# Fitting a minibinder to a strand edge of UMP kinase

An exposed strand edge poses a double chemical problem: its backbone needs hydrogen-bond partners, while the greasy and charged side chains around it need compatible neighbors. Here the edge belonged to bacterial UMP kinase, and a 69-residue minibinder met it with a strand flanked by two helices. All structures and binding effects described here were computed, not measured.

Target: MVLKATKVDGVFTADPAKDPTATMYEQLTYSEVLEKELKVMDLAAFTLARDHKLPIRVFNMNKPGALRRVVMGEKEGTFNHGIIPVMDK

Starting binder: SPIYDEVDGYSFFVGTDFEKAPELGVPVYIDVEGLSEAEQRRLARELRPALREKARAERRAKRESLYNN

This is the structural model for those sequences.
């Protein structure tokens, strides 16, 4: 698994320091990150993780318990993956 | 400088050069780009107990899977 340590709670729709309407993504596909030009991590590292199908979890290193929750697979930060939701039909 | 270590059979890498992690066969990699050395060392210290907890949980789940009663 790949973890991105940051000082914000996850990946947001816009810079939360500059846009009070910004909200955090709970999940993103690799394609969504690239299409939206979101800054998750260094682009070369991001594409390498994508090509190896390694999930990426973005978390706030200063949020108490965040690292443990991410490692344990609990809900925390932003989860980046390549899984395409399967429609019920 | 990157931090590379192992806890309960979990190799981990804390650094800014993800390309090195696959070559070392590291199952856990933390990208610390933009963080100070002190912050990187703190993350490595916090990662160890978290990985121990994960390893214990996996061993317990495996025992329960093999044990019928």
């Amino acid at each position: 698994m790949v973890l991105k340590a940051t000082k914000v709670d996850g990946v947001f729709t816009a810079d939360p320091a500059k846009d009070p309407t910004a909200t955090m993504y709970e999940q993103l596909t690799y394609s969504e990150v690239l299409e939206k030009e979101l800054k998750v991590m260094d682009l070369a590292a991001f594409t390498l993780a994508r090509d190896h199908k390694l999930p990426i979890r973005v978390f706030n290193m200063n949020k108490p318990g965040a690292l443990r929750r991410v490692v344990m697979g609990e809900k925390e930060g932003t989860f980046n993956h390549g899984i395409i939701p399967v429609m019920d039909k | 400088s990157p931090i590379y270590d192992e806890v309960d059979g979990y190799s981990f890498f804390v650094g800014t050069d993800f390309e090195k992690a696959p070559e070392l066969g590291v199952p856990v990699y933390i990208d610390v780009e933009g963080l100070s050395e002190a912050e990187q060392r703190r993350l490595a210290r916090e990662l160890r107990p978290a990985l121990r907890e994960k390893a214990r949980a996996e061993r317990r789940a495996k025992r329960e899977s093999l044990y019928n009663n």

Each round made one swap in the working design, the best binder so far, and only improvements were carried forward.

## The second helix and the approach to the strand

Next to the starting design, the leucine 51 to methionine variant was predicted to bind equally well. Either side chain only grazed target Val71 from the binder's second helix, so Leu51 stayed.

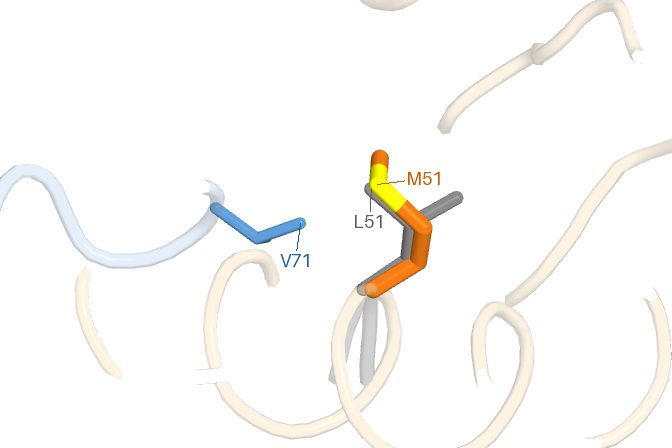
Leucine 51 to methionine, with the old side chain gray, the new one orange and target Val71 blue. Each close-up shows one of several predicted models, with close polar atoms joined by dashes; the text counts only contacts that most of the models share.

The modelled effect of glutamate 53 to glutamine was neutral. This second-helix position lost its salt bridge to target Arg68 but still lay against Arg68 and Met72, suggesting that the charge added little.

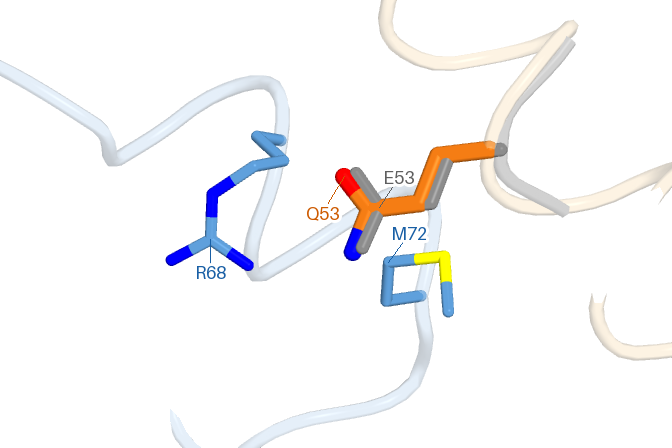
Glutamate 53 to glutamine beside target Arg68 and Met72.

Proline 27 to aspartate gave a better predicted binder and entered the working design. This loop position kept its backbone hydrogen bond to target Met1. Elsewhere, binder Val28 reached target Leu3, and binder Glu33 no longer sat near the like-charged target Asp42. Removing proline's rigid ring may have let the adjoining strand settle, although no new contact from Asp27 explained the gain.

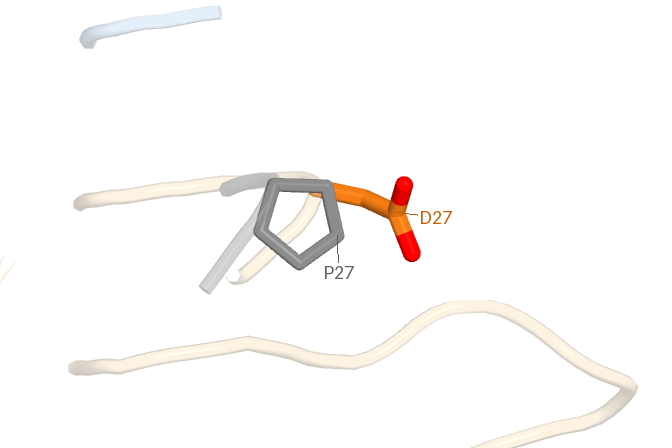
Proline 27 to aspartate, with no target residue close enough to draw.

Carrying arginine 42 to glutamate, the binder matched the working design in computed binding. From the second helix, Arg42 had leaned on target Met61 and hydrogen-bonded to its backbone and to Asn62. Glutamate made no lasting contact, so those interactions appeared dispensable.

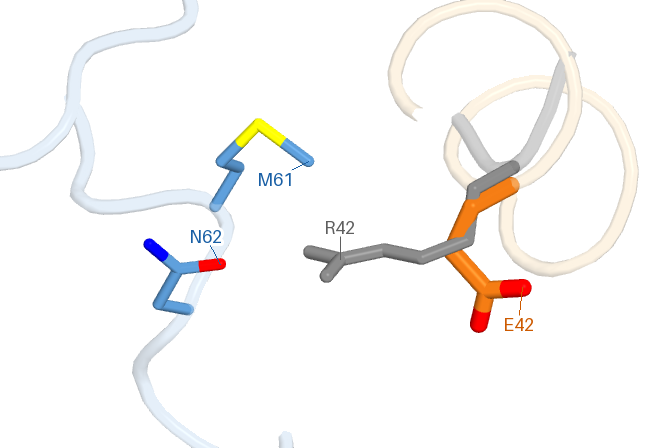
Arginine 42 to glutamate near target Met61 and Asn62.

With leucine 43 to histidine in place, predicted binding was weaker than for the working design. Leu43, also in the second helix, had nestled against target Ala5, Phe59 and Met61. Histidine gained a hydrogen bond to the Met61 backbone but lost Ala5, and binder Glu39 lost its salt bridge to target Lys7. A polar ring probably suited this greasy patch poorly.

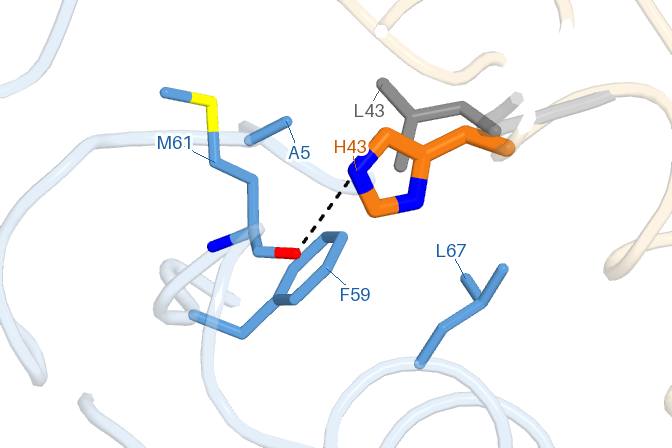
Leucine 43 to histidine among target Ala5, Phe59, Met61 and Leu67.

## The flanking helices and the loop after the strand

Compared with the working design, the phenylalanine 18 to lysine variant was expected to bind equally well. This first-helix position traded nonpolar contact with target Val2 and Ala45 for a salt bridge to Asp42. The pose shifted, bringing binder Pro22 and Glu23 against target Ala49 and His52, which may have helped compensate.

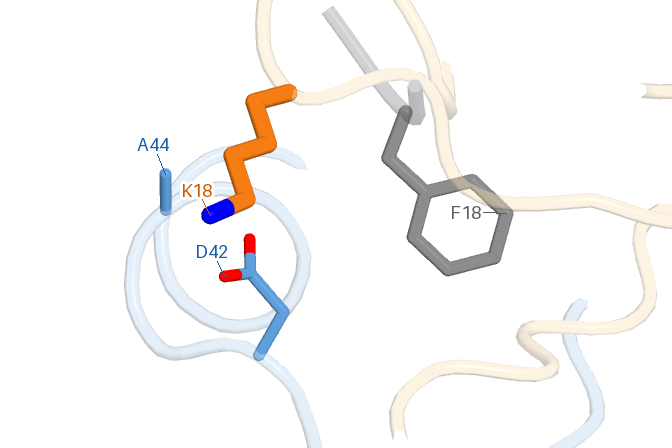
Phenylalanine 18 to lysine near target Asp42 and Ala44, with the old binder overlaid on the new pose.

The computed effect of valine 32 to leucine was detrimental. Valine had only brushed target Lys4 from the loop, and leucine held no steady contact. Farther away, binder Val28, Leu47 and Ala50 lost touch with target Met1, Leu67 and Arg68, respectively. The larger side chain may have disturbed how the whole binder sat.

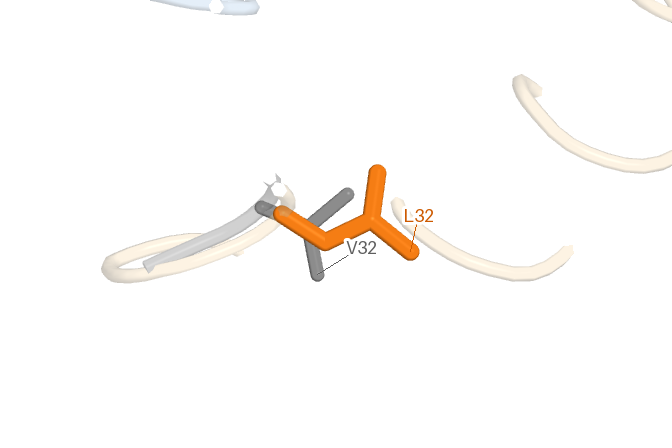
Valine 32 to leucine, with no target residue within drawing range.

Glutamate 53 to methionine brought no change in predicted binding. Like glutamine, methionine gave up the salt bridge while still resting on target Arg68 and Met72, again implying that the charge was optional.

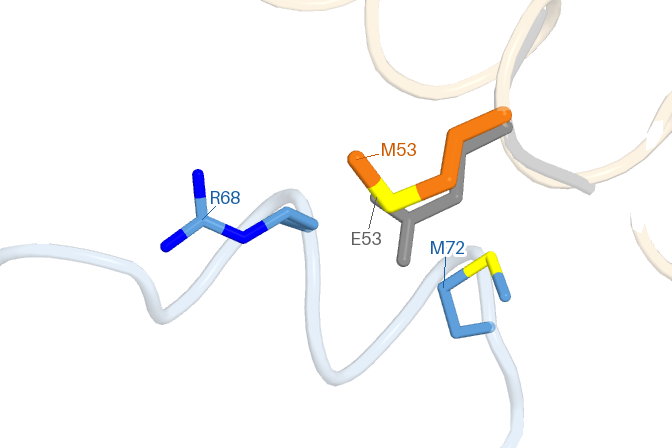
Glutamate 53 to methionine beside target Arg68 and Met72.

Carrying leucine 43 to methionine, the binder formed a modelled interaction that matched the working design's. Methionine preserved the packing on target Ala5, Phe59 and Met61. Set against histidine, this suggested that the patch preferred a nonpolar side chain without requiring leucine.

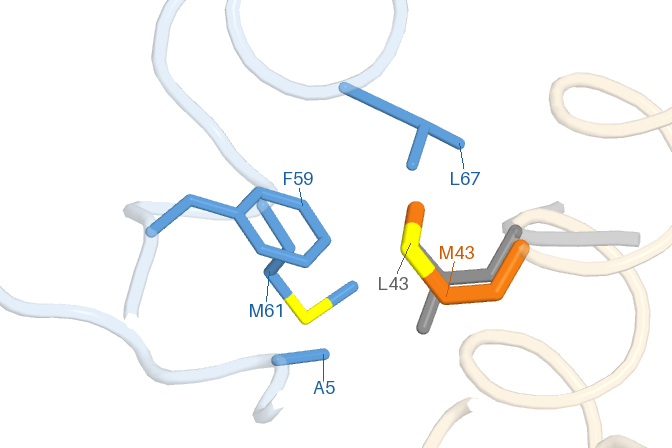
Leucine 43 to methionine among target Ala5, Phe59, Met61 and Leu67.

With phenylalanine 18 to aspartate, predicted binding stayed about the same. Aspartate left target Val2 and Ala45 for Ala44 and sat near the negative Asp42. The contacts did not explain why this apparent mismatch was tolerated.

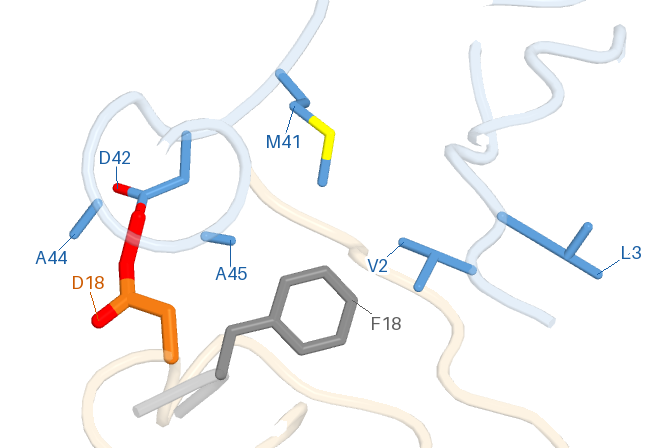
Phenylalanine 18 to aspartate near target Val2, Asp42, Ala44 and Ala45.

Next to the working design, the glutamate 46 to methionine variant was computed to bind equally well. Glutamate had skimmed target Met61 and Leu67 from the second helix, whereas methionine settled onto Leu67. Binder Arg42 lost its hold on target Met61, however, and the extra packing brought no net benefit.

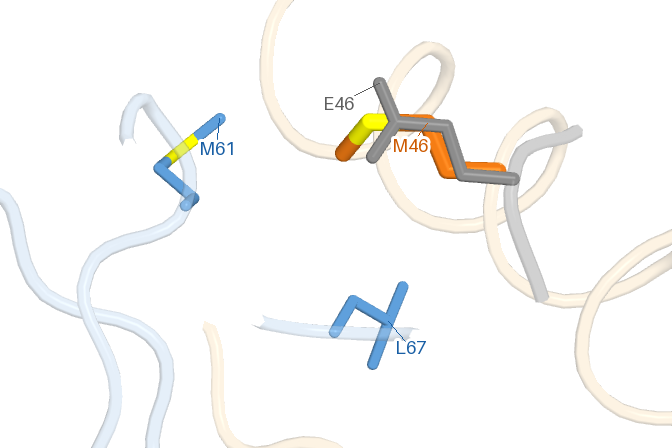
Glutamate 46 to methionine near target Met61 and Leu67.

The predicted effect of proline 22 to leucine was strongly favorable, and Leu22 joined Asp27 in the working design. Proline had touched target His52 from the first helix, while leucine reached Leu48 as well. Covering that hydrophobic side chain probably helped. Leucine also restored the backbone amide hydrogen that proline lacks, which may have steadied the helix.

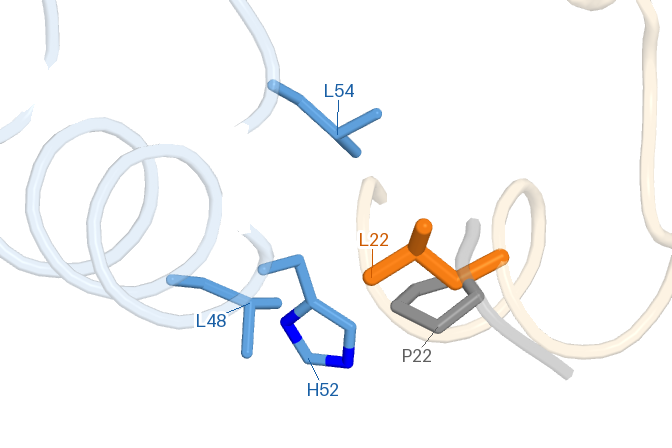
Proline 22 to leucine beside target Leu48, His52 and Leu54.

## The paired strand and its surroundings

Isoleucine 30 to leucine left computed binding unchanged from the updated working design. This strand residue kept its contact with target Leu3 and added Phe59, so either branched, nonpolar shape seemed adequate.

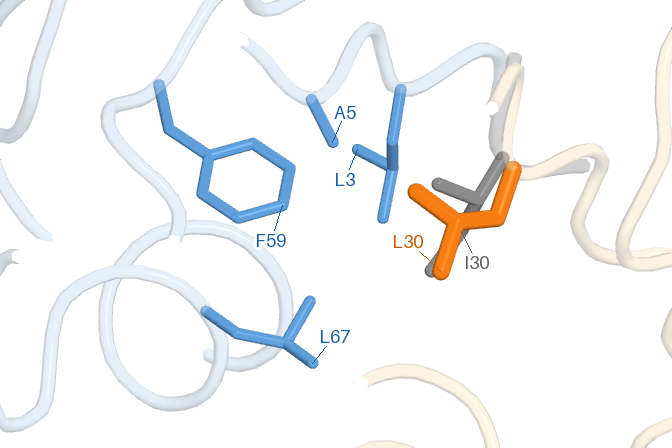
Isoleucine 30 to leucine among target Leu3, Ala5, Phe59 and Leu67.

Carrying aspartate 31 to leucine, the binder formed a weaker predicted interaction than the working design did. The strand's backbone hydrogen bonds to target Leu3 and Ala5 survived. However, aspartate had lain against target Lys4 and Met41 and formed a salt bridge with the lysine, all of which leucine exchanged for contact with Val2. Leaving that positive charge without its partner was a likely cost.

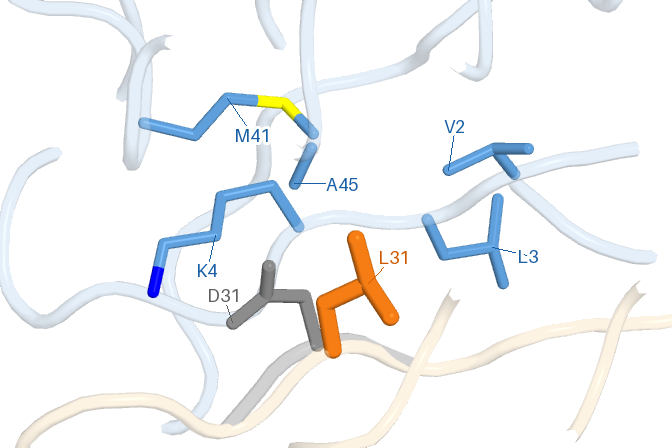
Aspartate 31 to leucine near target Val2, Leu3, Lys4 and Met41.

With alanine 50 to valine in place, modelled binding was about the same as for the working design. Both residues met target Arg68 and Val71 from the second helix, and the added bulk found no new partner.

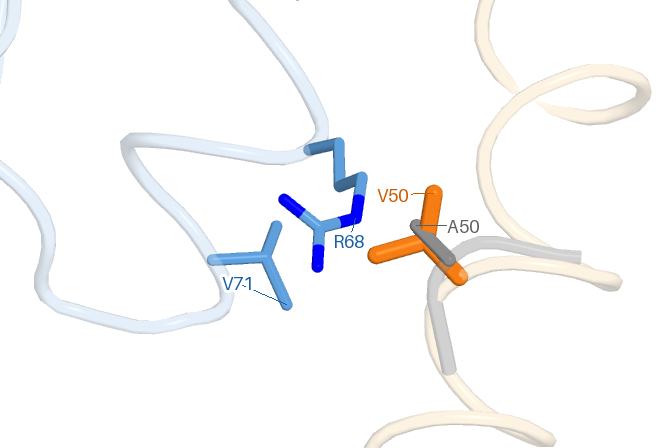
Alanine 50 to valine beside target Arg68 and Val71.

Beside the working design, the leucine 35 to glutamine variant was predicted to bind equally well. Leucine had rested on target Ala5 and Met61 from the loop. Glutamine kept Met61 and hydrogen-bonded to target Lys7 and the Ala5 backbone, perhaps offsetting the lost packing.

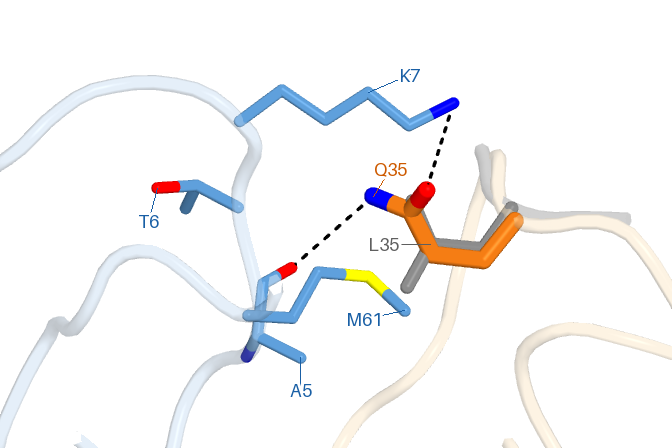
Leucine 35 to glutamine among target Ala5, Thr6, Lys7 and Met61.

## The whole interface

The best design carried proline 27 to aspartate and proline 22 to leucine. It was predicted to bind far better than the start, with a confidently modelled interface.

Final binder: SPIYDEVDGYSFFVGTDFEKALELGVDVYIDVEGLSEAEQRRLARELRPALREKARAERRAKRESLYNN

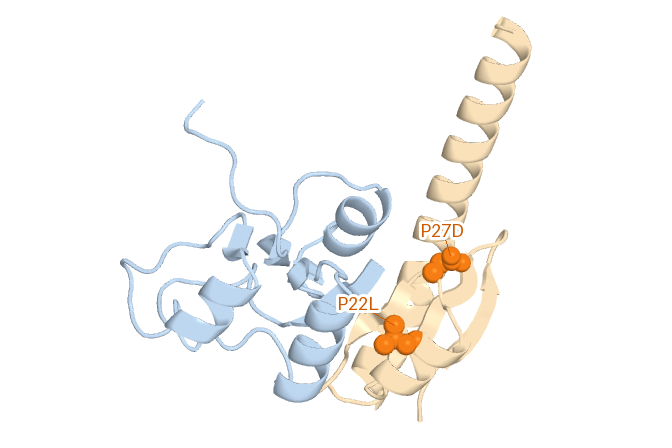
The final complex, with the target pale blue, the binder pale orange and the changed side chains, Leu22 and Asp27, as orange spheres.

The predictions favored a binder that paired its backbone at positions 27, 29 and 31 with target Met1, Leu3 and Ala5, and covered nonpolar surface on both sides. The preferred side chains were leucine at 22 against target Leu48 and His52, leucine or methionine at 43 against target Phe59 and Met61, and a negative aspartate at 31 facing target Lys4. Aspartate at 27 and valine at 32 were also favored, possibly through effects on the binder's shape.

Binder positions 18, 30, 35, 42, 46, 50, 51 and 53 tolerated the swaps tried without benefiting from them. The predictions argued against proline at 22 or 27, a polar ring at 43, leucine's extra bulk at 32, and a greasy replacement for the acid at 31.